A binder for this site on a DUF1491 family protein from Alphaproteobacteria faces a problem of mixed chemistry: it must cover aromatic side chains and a stretch of strand while accommodating nearby charges of both signs. The candidate is a 72-residue helical minibinder. The structures and binding effects described here may be plausible, but all are computed and none is measured.

Target sequence: MRMPRLTSRFFVSALVRQVFTAGSFAATTRKGAEEAGVVFVLVDRMDGTVDLYGPAPQAFMDTAADDRAFELLISQGAREDAQARLESEKRMDPDFWVVEIESKGGTDLLQVVDTGA

Starting binder sequence: MDKKEEKKREEMRRYFRILLSIREQLEELLKELEEALDNGDKEEMIEILEILIFANERFIKYLREFKELIKR

Folding the sequences together gives this model.
Amino acid sequence: MRMPRLTSRFFVSALVRQVFTAGSFAATTRKGAEEAGVVFVLVDRMDGTVDLYGPAPQAFMDTAADDRAFELLISQGAREDAQARLESEKRMDPDFWVVEIESKGGTDLLQVVDTGA
Amino acid sequence: MDKKEEKKREEMRRYFRILLSIREQLEELLKELEEALDNGDKEEMIEILEILIFANERFIKYLREFKELIKR
Repeated sequence: MRMPRLTSRFFVSALVRQVFTAGSFAATTRKGAEEAGVVFVLVDRMDGTVDLYGPAPQAFMDTAADDRAFELLISQGAREDAQARLESEKRMDPDFWVVEIESKGGTDLLQVVDTGA
Repeated sequence: MDKKEEKKREEMRRYFRILLSIREQLEELLKELEEALDNGDKEEMIEILEILIFANERFIKYLREFKELIKR
């Protein structure tokens, strides 16, 4: 049985609320296409580094247990590198969302798949 | 020069989006607070109020930071 997929707008709003409920801060810093815009998550680790998550490749999404699965693109990198990666994505597909999360030590709120990247 | 101005404009846009994001969460939280009030659920009301207070403190923080960015 397949679970219904949340719209991107609803998913992002729910993620931000989930972070707030856990006592941390998050914000949507870029608005994308409401129904199916791709979602990126930038996690500020509060130690001078960030993690950047993007959508899992399509093949991995079909096997995920959740509506939205993510792939770790940058681990404990510079914010400037994450921003450059997002600028590259904007040139190819400008309709994506960005959620920024402040989370010491990183976040465990995302369904993350290992793509071997 | 153009790169510095582009970076600053993008940073200002990020602050603006943060403020909008917090406002949207405040609106949703207030709707939930009204429901908790209608249900007489004091524990949920307190939890929601704590989140609202936190969100408003962050809203003020980002307003101040945005103002300082503009001044530079």

Each variant is built on, and compared with, the best design so far, called the reference.

In the computational model, does R14N tighten or loosen the complex?

Result: It loosens the complex greatly. Arg14, on the binder's first helix, packs against target Thr29 and Glu100 and forms a salt bridge with the latter. Asparagine only grazes Thr29, probably being too short to reach Glu100. A new salt bridge from binder Glu24 to target Lys31 does not compensate.

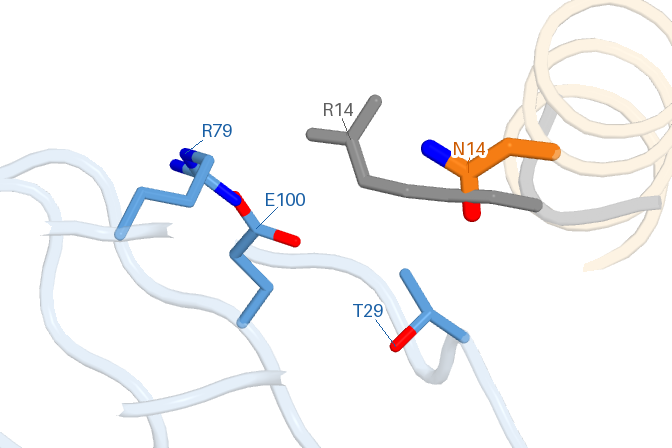
R14N near target Thr29, Arg79 and Glu100, with the old side chain gray, the new one orange and target residues blue. Only one of the repeated predictions is pictured each time, with dashes for its possible hydrogen bonds; a bond that most other predictions lack is treated as absent in the text.

Would Y62H be worth keeping for predicted binding?

Result: Yes, predicted binding improves, and Y62H enters the reference. Tyr62, on the second helix, lies against target Phe25 and hydrogen-bonds to target Glu102. The smaller histidine ring keeps only the packing, so the contacts leave the gain unexplained.

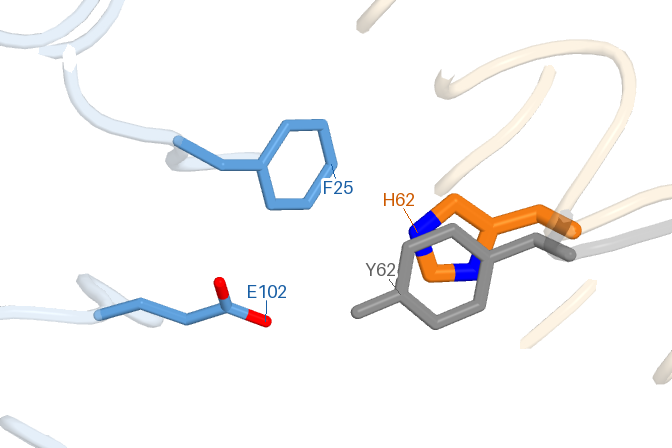
Y62H beside target Phe25 and Glu102.

Is the S21M variant expected to bind worse than the reference?

Result: Yes, far worse. Ser21, on the first helix, nestles against target Ala27 and Thr28 and hydrogen-bonds to the Thr28 backbone. With methionine, the binder cannot be placed reliably. A long side chain without a hydroxyl probably suits neither the space nor the backbone partner.

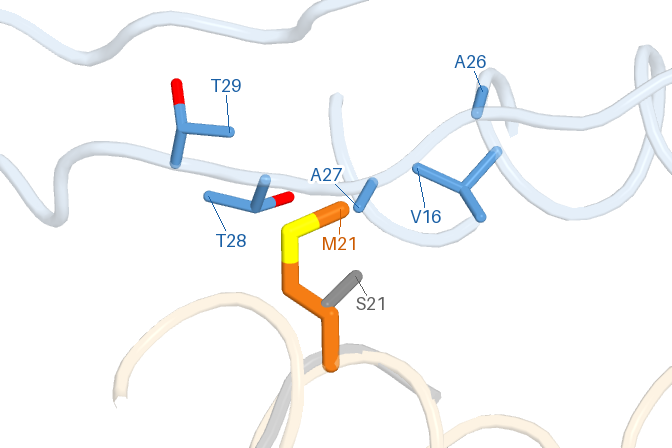
S21M, overlaid on the reference pose, near target Val16, Ala27, Thr28 and Thr29.

What effect does E24A have on computed affinity?

Result: None is discernible, and the reference stands. Glu24, on the first helix, hydrogen-bonds to target Ser13, whereas alanine makes no lasting contact. That bond appears dispensable.

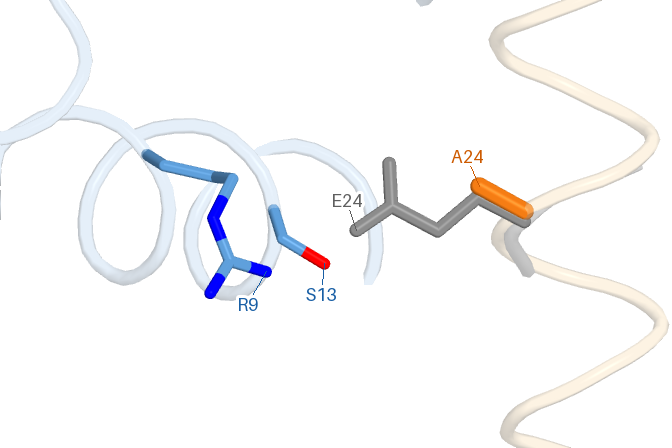
E24A near target Arg9 and Ser13.

Is the binder predicted to be worse after S21N and E24N together?

Result: Yes, it is expected to bind much worse. The reference's hydrogen bonds to target Thr28 and Ser13 give way to an uncertain binding arrangement. Since position 24 tolerates alanine, the enlargement of Ser21 is the likelier cause, though this pair cannot establish it.

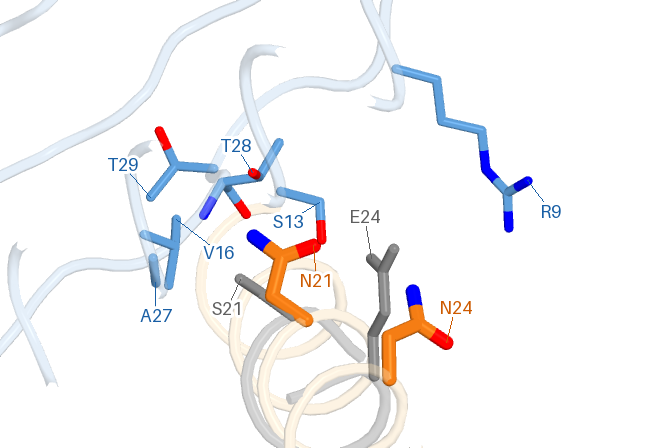
S21N and E24N, overlaid on the reference pose, near target Ser13, Ala27 and Thr28.

Does R58Y tighten or loosen the modelled complex?

Result: Neither, so the reference is retained. On the second helix, tyrosine preserves Arg58's packing against target Phe25 but loses its salt bridge to target Glu102. Binder Ile18 and Phe54 gain contacts with target Phe25 and Gly23, respectively, which may offset the loss.

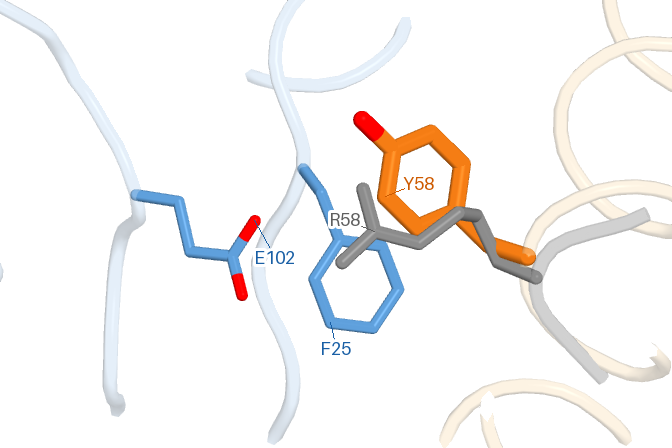
R58Y beside target Phe25 and Glu102.

If A55S were adopted, would the predictions justify keeping it?

Result: No, predicted binding declines sharply. Both alanine and serine rest against target Phe20 from the second helix, so the contacts alone do not explain the drop. Plausibly, a hydroxyl gives up water beside this nonpolar ring and gains no good partner.

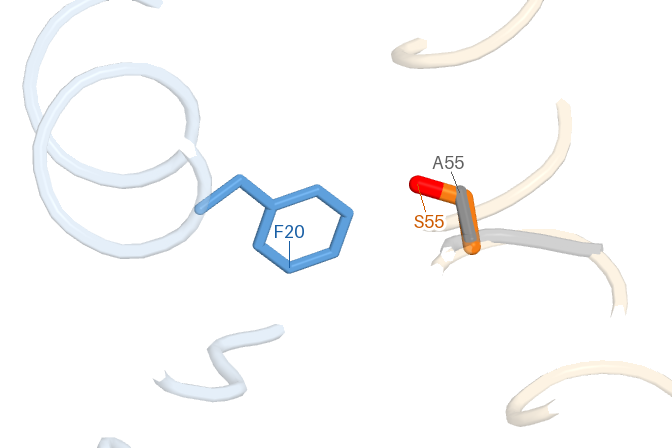
A55S beside target Phe20.

Is the variant with R14K and Q25Y worse at binding in the model?

Result: Yes, by a wide margin. Lysine reproduces Arg14's contacts, including the salt bridge to target Glu100. Tyrosine, further along the first helix, keeps Gln25's packing against target Val16, Arg17 and Phe20 but loses its hydrogen bonds to Ser13. Binder Leu29 also loses contact with target Arg17. Crowding by the ring is possible, but neither substitution is tested alone.

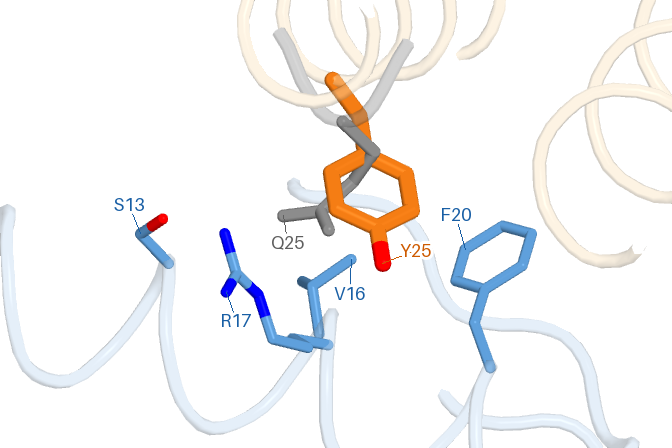
Q25Y among target Ser13, Val16, Arg17 and Phe20.

How do R17M and E28Q together affect predicted affinity?

Result: Predicted affinity increases, and both join the reference. On the first helix, methionine packs against target Thr29 and Lys31 as the binder's arginine does, and glutamine retains glutamate's hydrogen bond to target Ser13. Removing a positive charge near Lys31, or neutralizing a group that must shed water, could help, but the credit cannot be divided.

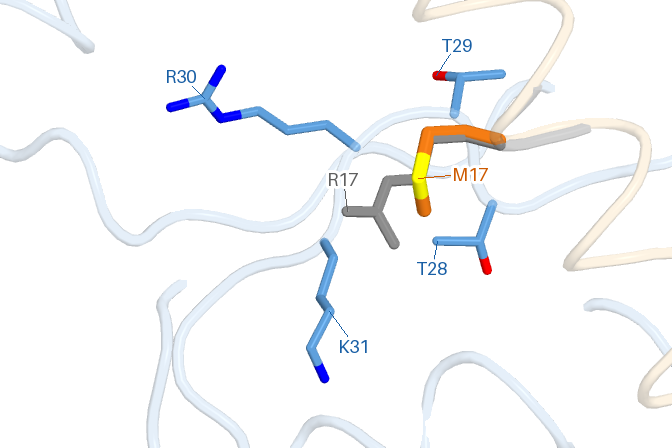
R17M beside target Thr28, Thr29, Arg30 and Lys31.

Is the binder expected to be worse after R58K?

Result: No, its modelled binding is about the same, and Arg58 stays. Lysine still packs against target Phe25 but misses the salt bridge to Glu102. As with tyrosine, packing seems sufficient here.

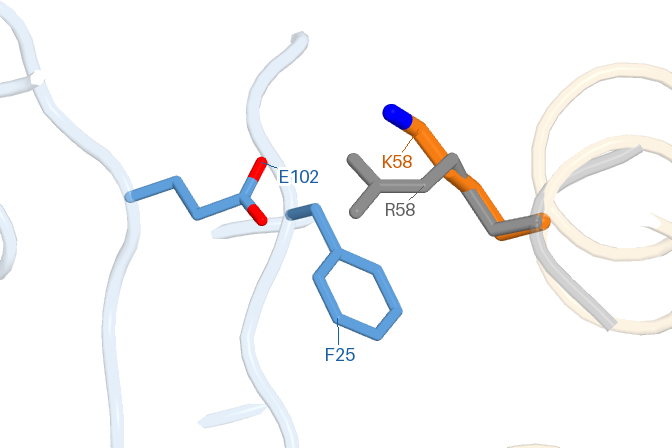
R58K beside target Phe25 and Glu102.

In the model, does E35Q tighten or loosen the complex?

Result: Neither, and it is set aside. Position 35, late in the first helix, has no persistent target contact with either side chain, which may explain why its charge matters little.

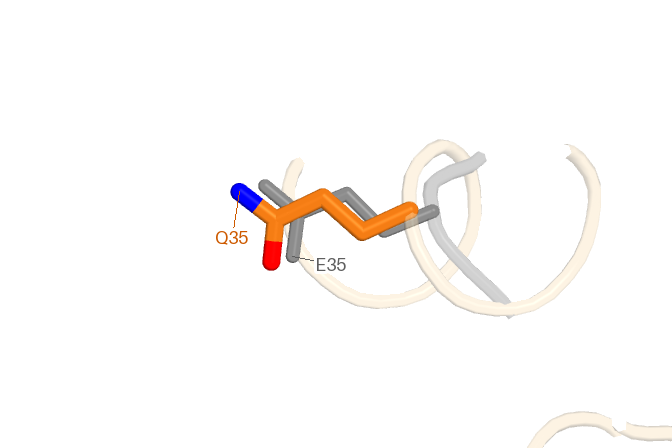
E35Q, with no target residue close enough to show.

Would E57Q be worth keeping for computed binding?

Result: Not especially; computed binding barely changes. Neither glutamate nor glutamine at this second-helix position engages the target consistently, and Glu57 remains.

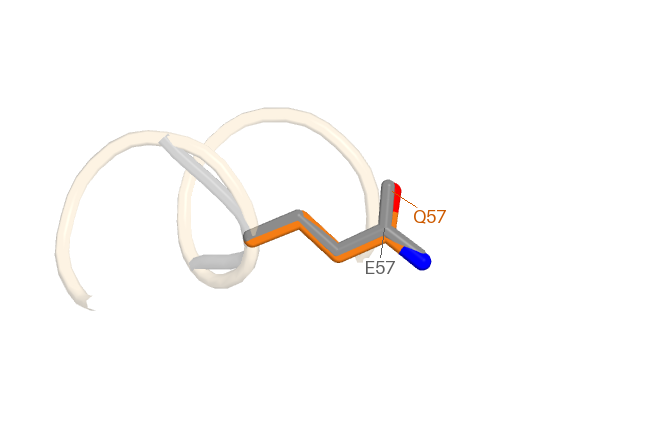
E57Q, with no target residue nearby to draw.

Is the E32D variant predicted to bind worse than the reference?

Result: No, they are comparable, so Glu32 stays. Aspartate is one carbon shorter but still reaches from the first helix to form the salt bridge with target Arg17.

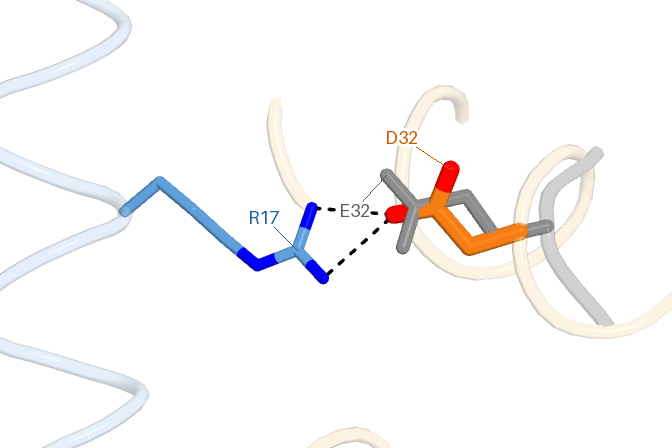
E32D beside target Arg17.

What do S21L and H62D together do to expected affinity?

Result: Expected affinity decreases steeply. Ser21's fit against target Ala27 and Thr28 and His62's packing on target Phe25 are replaced by an arrangement too uncertain to interpret. Leucine may crowd the strand, as methionine seems to, and aspartate may repel target Glu102. Either or both could be responsible.

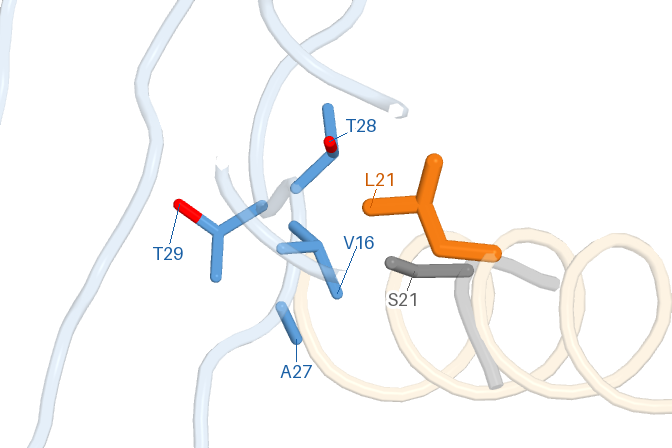
S21L, overlaid on the reference pose, near target Val16, Ala27, Thr28 and Thr29.

Does the model make this a worse binder after F54Y?

Result: No, predicted binding is about the same, and Phe54 is kept. Tyrosine maintains the second helix's packing against target Ser24 and Phe25 and also touches Phe20. The added hydroxyl seems to be accommodated without benefit.

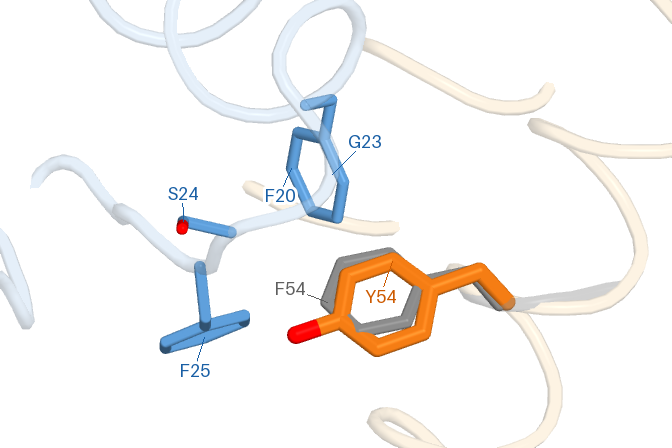
F54Y among target Phe20, Gly23, Ser24 and Phe25.

Does L37F tighten or loosen the computed complex?

Result: Neither, and the reference is unchanged. Leucine and phenylalanine alike lack a stable target contact at this first-helix position, so the extra nonpolar surface presumably goes unused.

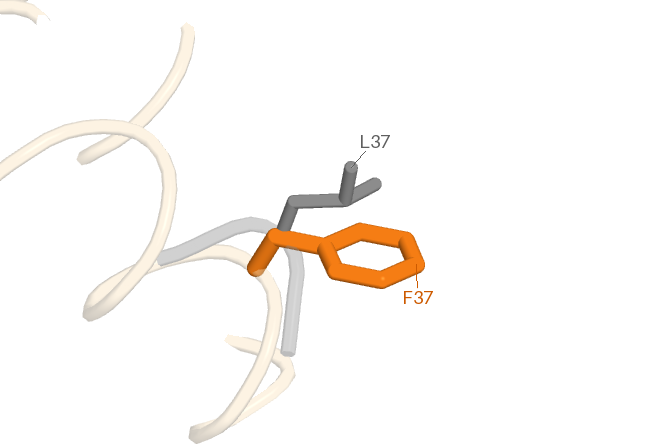
L37F, with no target residue within drawing distance.

If Q25V were adopted, would it be worth keeping on predicted binding?

Result: Yes, predicted binding improves, and Q25V enters the reference. Gln25 hydrogen-bonds to the backbone of target Ser13 and packs against Val16, Arg17 and Phe20. Valine retains only the Phe20 contact, while binder Phe54 now touches that ring too. A compact nonpolar group may suit this spot better than a partly buried amide, which would also fit the poor showing of the variant with bulky tyrosine here.

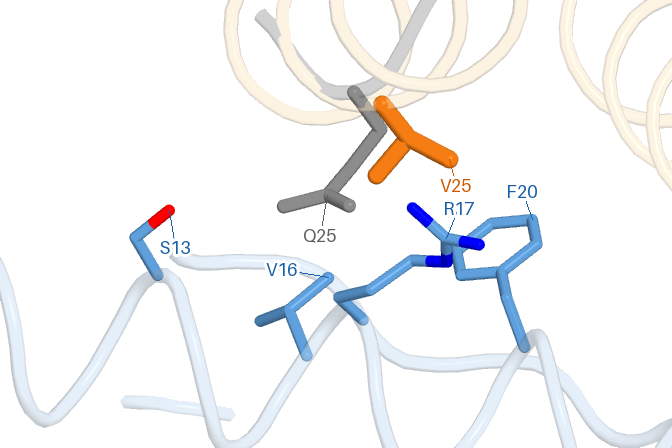
Q25V among target Ser13, Val16, Arg17 and Phe20.

Is the R14Y variant worse at binding in the calculations?

Result: No, the two are comparable, and Arg14 remains. Tyrosine packs against target Thr29 and Glu100 and replaces the salt bridge to Glu100 with a hydrogen bond. It also removes a positive charge near target Arg79. Set against asparagine, this suggests that reach matters more than charge.

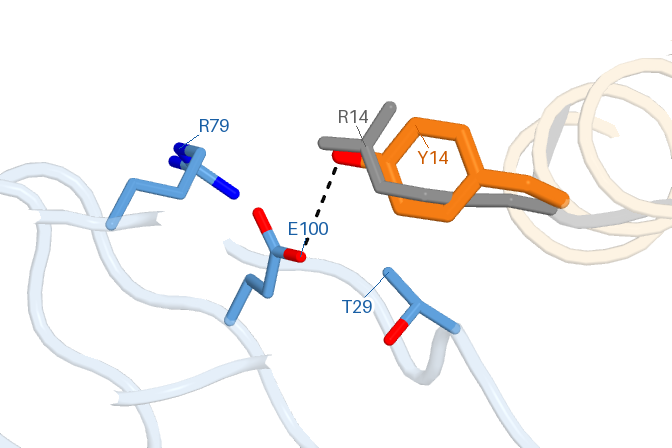
R14Y near target Thr29, Arg79 and Glu100.

What effect does K61H have on modelled affinity?

Result: There is no discernible effect, and it is not adopted. Neither side chain at this second-helix position makes a sustained contact with the target.

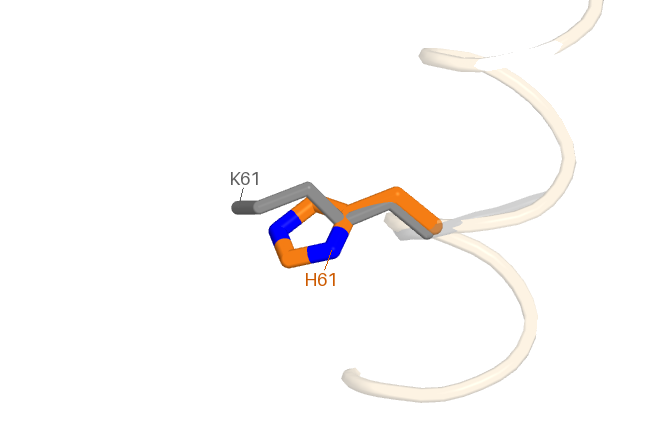
K61H, with no target residue near enough to appear.

The best design overall carries Y62H, R17M, E28Q and Q25V. It is predicted to bind far better than the starting design, and its interface is modelled with confidence.

Final binder sequence: MDKKEEKKREEMRRYFMILLSIREVLEQLLKELEEALDNGDKEEMIEILEILIFANERFIKHLREFKELIKR

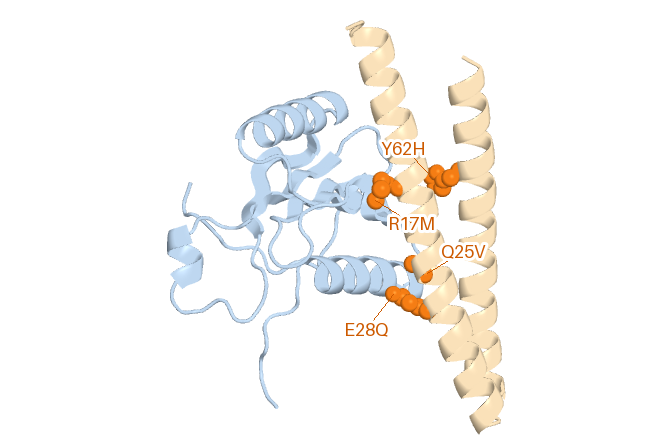
The final complex, with the target pale blue, the binder pale orange and side chains that differ from the start as orange spheres.

For this target, the predictions favor nonpolar cover for its two phenylalanines. Binder Val25, Ile51, Phe54 and Ala55 surround target Phe20, while binder Ile22, Phe54, Arg58 and His62 meet target Phe25. Valine is preferred to glutamine at 25, alanine to serine at 55, and histidine to tyrosine at 62. Position 54 accepts phenylalanine or tyrosine, and position 58 appears to need packing more than a salt bridge.

Along the strand, the predictions favor small Ser21, bonded to the backbone of target Thr28, with binder Ile18 packing alongside. Binder position 14 seems to need a long side chain that reaches target Thr29 and Glu100, such as arginine or tyrosine. Binder Met17 and Gln28 are favored as a pair, and either acid at 32 can meet target Arg17.

The changes to avoid, on these predictions, are a larger side chain at binder position 21, a short one at 14, a hydroxyl at 55 and, less certainly, a bulky ring at 25. The substitutions tried away from the interface, at 35, 37, 57 and 61, offer no expected gain.